Redesigning a minibinder against an MqsA family antitoxin

The target is a type II toxin-antitoxin system MqsA family antitoxin from Methanothrix, or possibly one domain of it.

Target sequence: MSSVAHDCCCKIGKMREGRHDFMARIEDEIIVIKDVTVLICDTCGEIEYTLEVSREIDRIRKEFLAGRLRARPLAAKEVVFKPQRADSIA

The site on the target combines strands (F22 to I26, L39 and E46 to T50), a helical face (L51, S54, R55, I57, D58 and R61) and loop residues (H6, D7, C9 and K11). The binder is a minibinder of 70 residues.

Starting binder sequence: SDFDVKAERTKGNNTFTFFRLADGVLVRVDGSDTVQEIPANDEPVPVRTKDGPVTFTPEELREIRAEVLS

In silico complex, binder last:
């Protein structure tokens, strides 16, 4: 079944088949699933997933949690938000 | 197999089911063949239905996230 264009919530654009990287945190890891087939609004960029694609993403999550997912390592940096006090007096 | 429904809401003539996917929340409108991700940005979220968008408030979404992500 090919996707069918339909109206976006933005009331201006149409949802069209496209590709997008799915990124999520799973426990204390970050997983990027590249080149996922999605529906994308051609105006505002809103993303929708078919149920089939969503199930595949969930299967990948389960394989990751089971330690069976083969993935290329990516470099990432984590910074804890620690705002400095903005003292206008000193 | 299928996603486990973690929360359900009725607004107007639509039933919305919510699922956990990784650290996020997805929503499906009954009868839809697609799902929408709920951003974690504390903004109102319009969800597409056959009868036009239905918007969930940040307060509603906080409650839903608590049910789904607990």
């Amino acid at each position: 079944m090919s996707s069918v264009a339909h109206d976006c919530c933005c009331k201006i654009g149409k949802m069209r088949e496209g590709r997008h990287d799915f990124m999520a945190r799973i426990e204390d890891e970050i997983i990027v699933i590249k080149d996922v087939t999605v529906l994308i609004c051609d105006t505002c960029g809103e993303i929708e997933y078919t149920l089939e694609v969503s199930r595949e993403i969930d299967r990948i999550r389960k394989e990751f949690l089971a330690g069976r997912l083969r993935a290329r390592p990516l470099a990432a940096k984590e910074v804890v938000f620690k705002p400095q006090r903005a003292d206008s007096i000193a | 197999s299928d996603f486990d429904v973690k929360a359900e809401r009725t607004k107007g003539n639509n039933t919305f089911t919510f699922f956990r996917l990784a650290d996020g929340v997805l929503v499906r409108v009954d009868g839809s063949d697609t799902v929408q991700e709920i951003p974690a940005n504390d903004e109102p979220v319009p969800v597409r239905t056959k009868d036009g968008p239905v918007t969930f408030t940040p307060e509603e979404l906080r409650e839903i996230r608590a049910e789904v992500l607990s």

Each variant is built on the best design so far, called the incumbent, and compared with it. All structures and binding outcomes here come from computation, and none has been measured.

1. T34->S in the binder gives a poorer predicted binder than the incumbent, which is still the starting design. The binder's T34 sits in its fourth strand and hydrogen bonds to the target's E48, whereas the serine variant cannot be placed reliably on the target. Serine keeps the hydroxyl, so the missing methyl branch, which favors strand geometry, may be what matters.

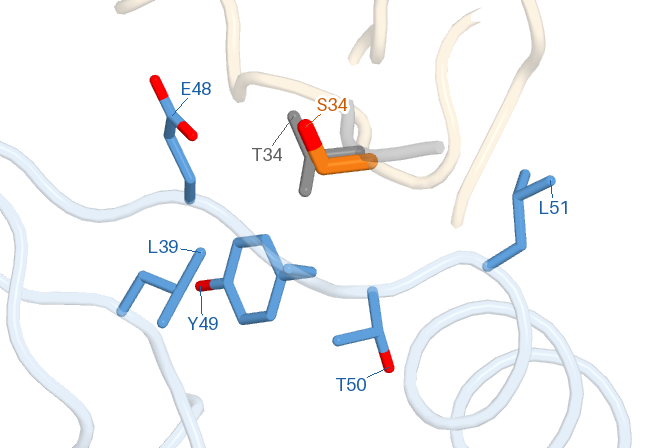
T34->S near the target's E48, Y49 and T50, with the old side chain gray, the new one orange and target residues blue. Here and below, any dashes link polar atoms that lie close in one sampled model; the discussion ignores those that don't recur across predictions.

2. Given V45->L, the model expects improved binding. Neither side chain at this fifth-strand position makes steady contact with the target. Elsewhere, the binder's D23 now rests against the target's A24, and its Q36 against the target's E48. The effect is presumably indirect, perhaps a small adjustment of the binder's sheet. This variant becomes the incumbent.

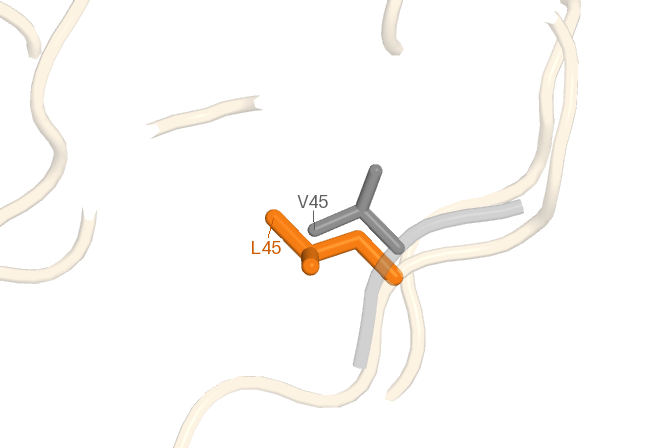
V45->L, with no target residue close enough to be drawn.

3. With A22->E, the binder is predicted to hold the target far less firmly. The loop alanine only grazes the target's A24, I26 and R61, and with glutamate the complex has no dependable arrangement. Although R61 offers an opposite charge, a long acidic side chain probably fits poorly in this partly nonpolar spot.

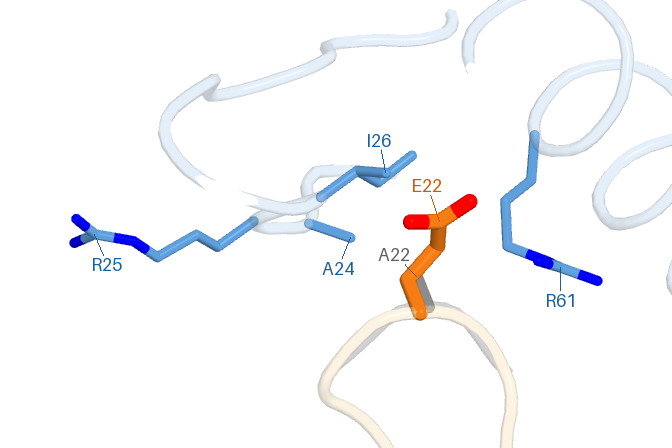
A22->E, laid onto the earlier design's pose, beside the target's A24, R25, I26 and R61.

4. If the binder is given L21->R, it is expected to bind worse. Leucine, in the second strand, lies against the target's F22, I57 and D58. Arginine keeps F22 and I57, reaches Y49 and hydrogen bonds to S54, but both it and the binder's F3 lose touch with D58. The new hydrogen bond apparently does not repay putting a charge among hydrophobic side chains.

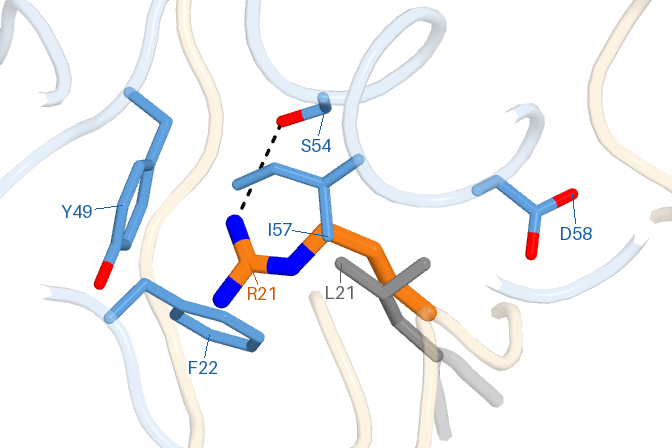
L21->R among the target's F22, Y49, S54, I57 and D58.

5. R28->A yields a poorer predicted binder than the incumbent. The arginine, in the binder's third strand, leans on the target's L51, and the alanine variant has no trustworthy placement. Arginine has a long hydrocarbon stem that can cover a leucine, and alanine is probably too short to do so.

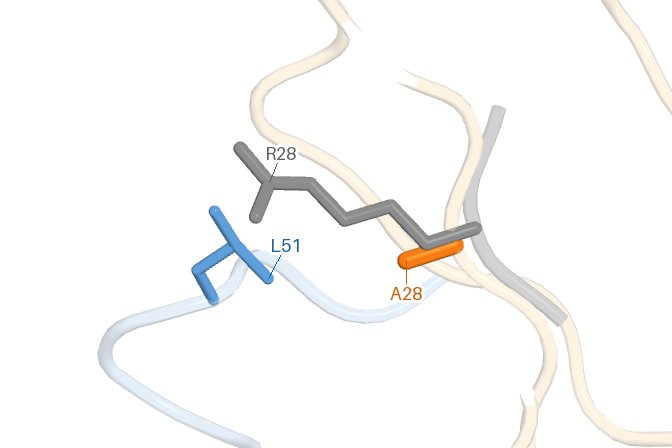
R28->A next to the target's L51.

6. For R28->D, the model expects greatly diminished binding. Again the position of the binder on the target becomes uncertain. Aspartate removes the long stem and also brings a negative charge close to the target's nonpolar L51, which may be why it fares even worse than alanine.

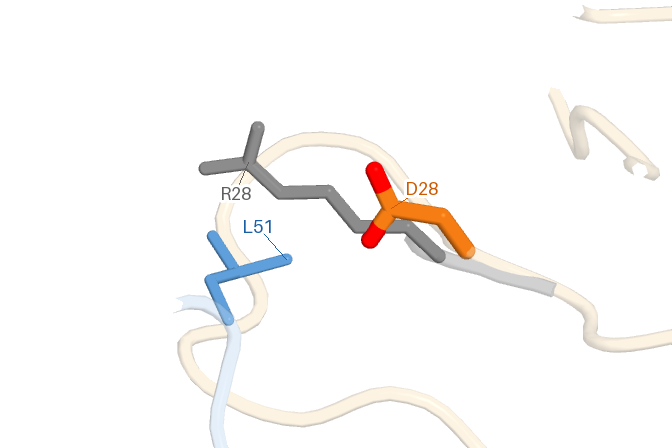
R28->D next to the target's L51.

7. With R28->Y + D33->K + Q36->D, the binder's predicted hold is far weaker. In the incumbent, R28 meets the target's L51, D33 forms a backbone hydrogen bond with that same residue, and Q36 lies against the target's E48. The variant finds no convincing pose. Aspartate at 36 could be repelled by the target's E46 and E48, but the three replacements cannot be judged separately.

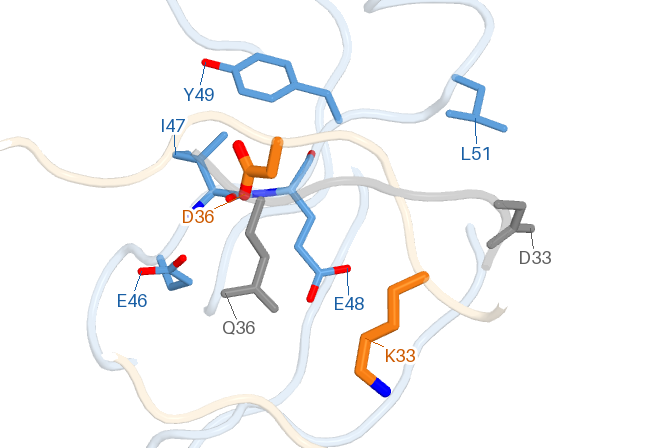
Q36->D and D33->K, laid onto the earlier design's pose, along the target's E46 to Y49 and L51.

8. A binder given A22->D is expected to bind far worse. The light contact of alanine with the target's A24, I26 and R61 gives way to an unresolved complex. Shortening the acid relative to glutamate brings no rescue, so charge, bulk or both could be at fault.

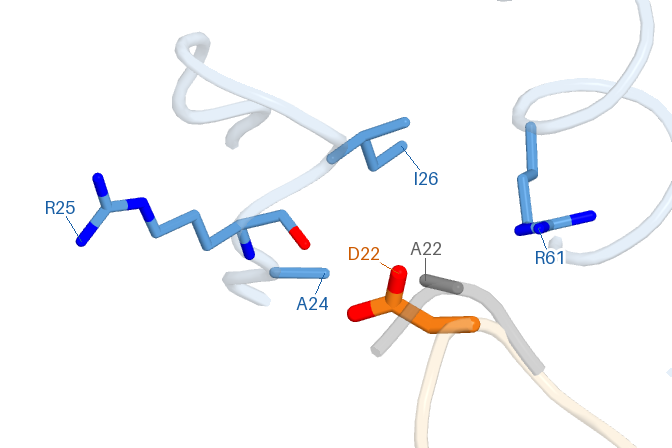
A22->D beside the target's A24, R25, I26 and R61.

9. D4->E leaves the binder predicted to be on par with the incumbent. This loop position has no lasting contact with the target in either form, and the charge is conserved, so little change is unsurprising. The incumbent keeps D4.

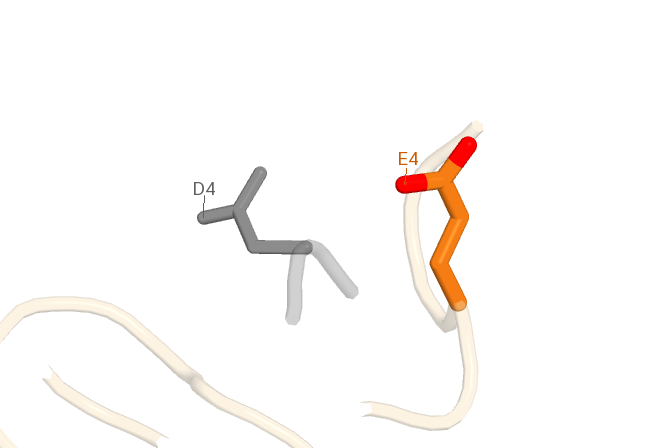
D4->E, with the old binder laid onto the new pose and no target residue near enough to be drawn.

10. Given A22->V, the model expects much diminished binding. As with the two acids, the binder no longer settles clearly on the target. Valine is uncharged, so the common problem is probably size: the space by the target's A24, I26 and R61, or the shape of the binder's loop, seems to tolerate little beyond a methyl group.

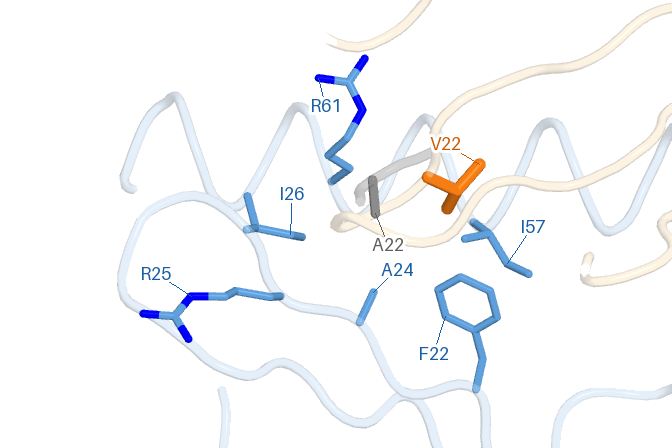
A22->V, laid onto the earlier design's pose, near the target's F22, A24, I26 and R61.

11. With D23->N, the binder is modelled as holding the target less firmly. The loop aspartate rests on the target's A24 and R25 and hydrogen bonds to the backbone of R25, while the asparagine variant cannot be positioned with confidence. The two side chains are nearly the same shape, which suggests that the negative charge helps, as a stronger hydrogen bond acceptor and a neighbor to arginine.

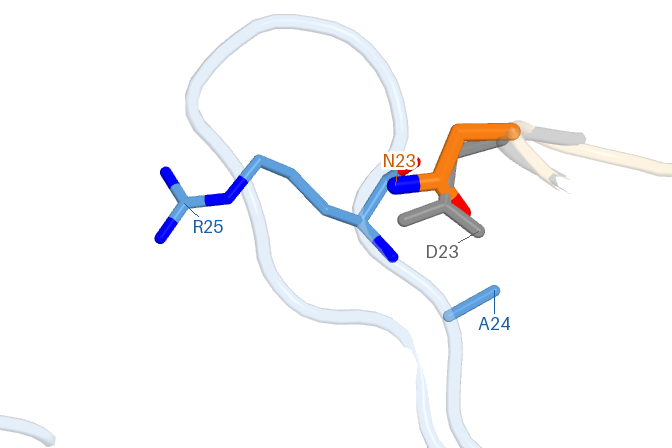
D23->N beside the target's A24 and R25.

12. If the binder is given L26->M, it is expected to bind far better. Leucine, in the third strand, only brushes the target's S54, whereas methionine settles against the target's Y49. Its flexible, sulfur-bearing chain suits an aromatic ring, and this plausibly explains the gain. Nearby, the binder's L21 trades the target's F22 for S54, its F3 loses D58, and its R20 comes close to the like-charged R61. The variant becomes the incumbent, carrying L45 and M26.

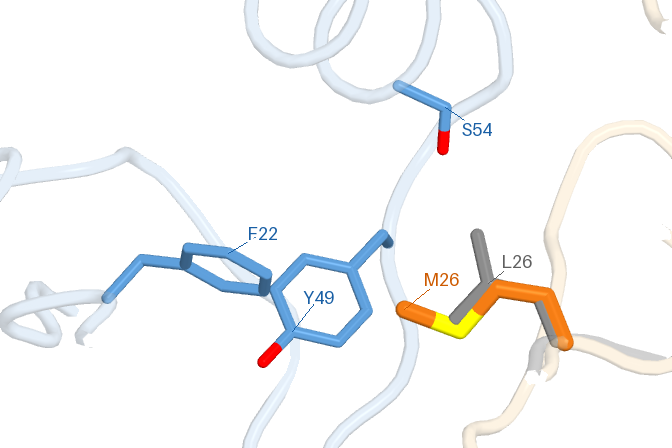
L26->M with the target's F22, Y49 and S54.

13. D23->S + Q36->N + P46->R makes a far poorer predicted binder than the incumbent. S23 keeps the hydrogen bond to the backbone of the target's R25 but loses A24, N36 still bonds to the target's E46, and R46 keeps proline's contact with the target's C9 while adding a hydrogen bond to its backbone. The binder's T34 gains contact with E48, and its R48 loses C9. These modest shifts do not explain so large a drop, though losing the charge at 23 may contribute.

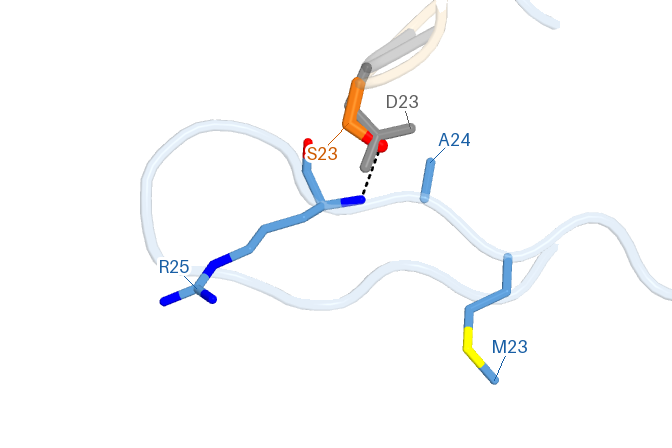
D23->S beside the target's M23, A24 and R25.

14. Given A22->V, now alongside M26, the model expects greatly diminished binding. Alanine touches the target's F22 in this incumbent, and valine reaches F22, A24, I26 and R61. Across the interface, however, the binder's R48 loses its hydrogen bond to the target's H6. The extra contacts may reflect crowding that shifts the binder, in keeping with the other replacements at 22.

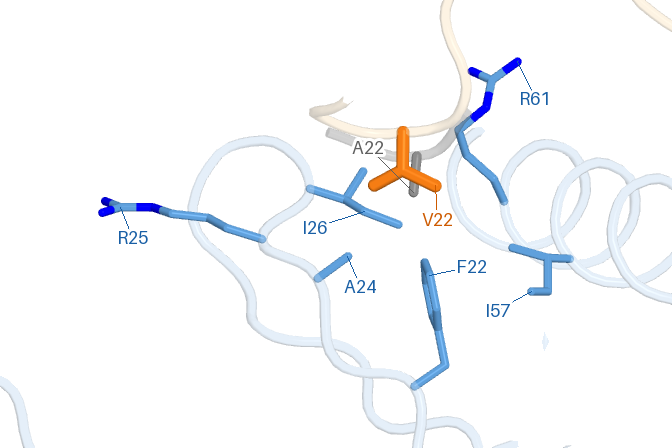
A22->V among the target's F22, A24, I26 and R61.

15. With F3->L + G24->V + E37->A, the binder is predicted to hold the target more firmly. L3 keeps phenylalanine's contacts with the target's S54 and R55 and adds D58. V24 meets the target's F22, where glycine had no steady contact, and A37 gives up glutamate's faint touch on Y49. Elsewhere, the binder's F19, L21 and T34 gain the target's S54, F22 and T50 respectively, and its R20 leaves R61, while A22 and D23 lose F22 and A24. Better nonpolar coverage and less repulsion may both help, but this variant cannot divide the credit. All three replacements pass into the new incumbent.

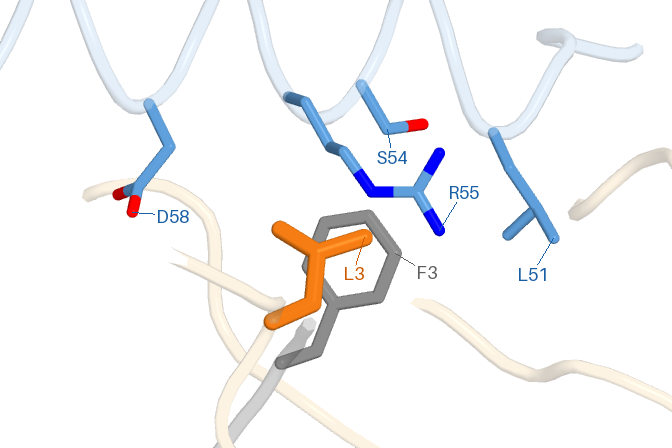
F3->L against the target's L51, S54, R55 and D58.

16. If the binder is given V24->M, it is expected to bind worse. Both side chains lie against the target's F22. The binder's A22 and D23 regain the target's F22 and A24, but its F19 loses S54. A compact, branched valine may brace the start of the third strand better than a flexible methionine, although the contacts do not settle the matter.

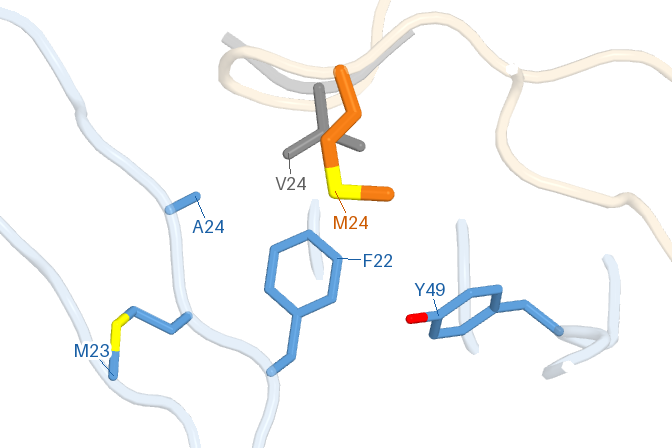
V24->M near the target's F22, M23, A24 and Y49.

17. L3->F gives a binder predicted to be on par with the incumbent. Phenylalanine keeps the target's S54 and R55 but not D58, and the contacts recently gained by the binder's F19, L21 and T34 disappear. Since this reversal makes little difference, the gain in variant 15 probably owes more to V24, A37 or both. The incumbent retains L3.

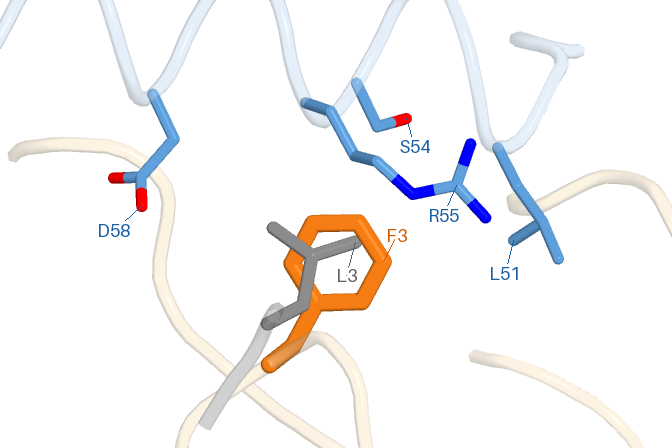
L3->F against the target's L51, S54, R55 and D58.

18. For R28->N + P46->F + V47->N, the model expects sharply diminished binding. N28 hardly reaches the target's L51, F46 loses proline's contact with the target's C9, and N47 only skims C9, as valine did. The binder's P53 also leaves C9 and its T34 leaves T50, though Q36 gains E48. Thinner coverage of both L51 and C9 is a plausible cause, but no single replacement can be blamed.

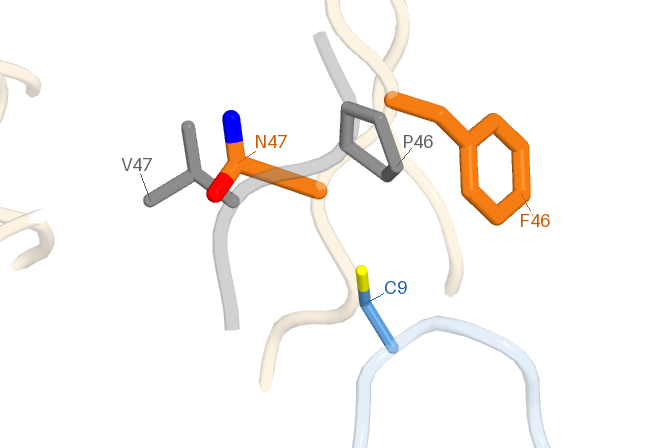
V47->N and P46->F near the target's C9.

19. With D33->N, the binder is predicted to hold the target about as firmly. Both residues make the same hydrogen bond from the binder's backbone to that of the target's L51. That bond does not use the side chain, which probably explains why the charge is dispensable here. The incumbent keeps D33.

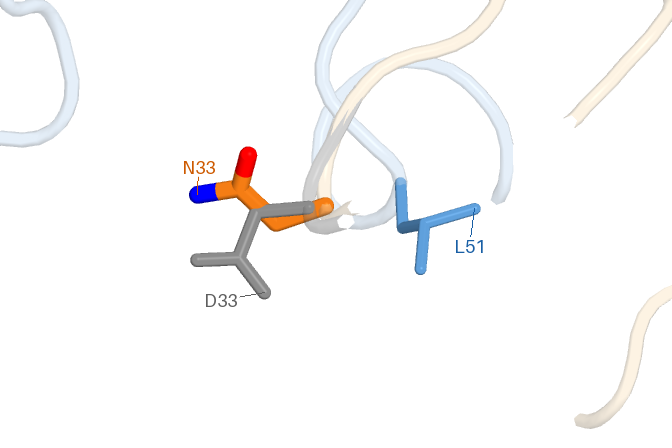
D33->N next to the target's L51.

The best design overall is variant 15, which differs from the start by F3->L + G24->V + L26->M + E37->A + V45->L. It is predicted to bind far better than the starting design, and its interface is modelled with confidence.

Final binder sequence: SDLDVKAERTKGNNTFTFFRLADVVMVRVDGSDTVQAIPANDEPLPVRTKDGPVTFTPEELREIRAEVLS

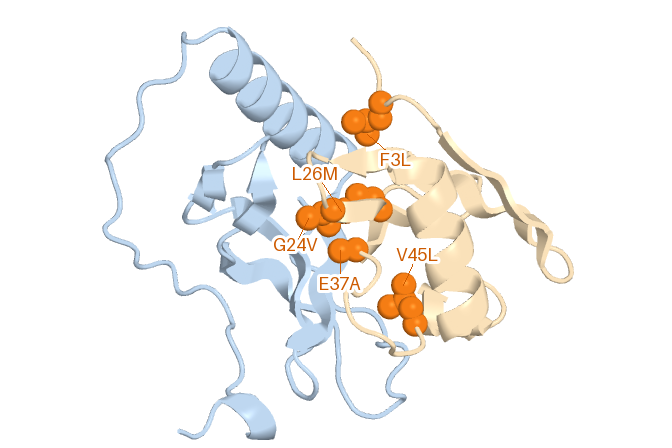
The whole final complex, with the target pale blue, the binder pale orange and the side chains that differ from the start shown as orange spheres.

The predictions favor a binder that pairs with the target's strand and covers the hydrophobic surface beside it. The binder's D33 and V35 supply backbone hydrogen bonds to the target's L51 and Y49, while T34 and Q36 bond to E48 and E46. Threonine is preferred to serine at 34, whereas 33 accepts aspartate or asparagine.

Around this pairing, the favored binder has methionine at 26 against the target's Y49, leucine at 21 against F22 and I57, valine at 24 against F22, and arginine at 28 over L51. Its position 22 stays as small as alanine, and 23 stays an aspartate beside the target's R25. Position 3 takes leucine or phenylalanine along the helix, and leucine at 45 seems to help indirectly. At the edges, the binder's P46 and P53 cover the target's C9, R48 engages H6 and E48, and D2 forms a salt bridge with R55, although none of these is tested alone.

The predictions argue against acids or valine at binder position 22, arginine at 21, asparagine at 23, methionine at 24, and short or acidic side chains at 28. Added contacts are not enough in themselves, as L21->R and A22->V show: the side chain also has to suit the space and chemistry around it.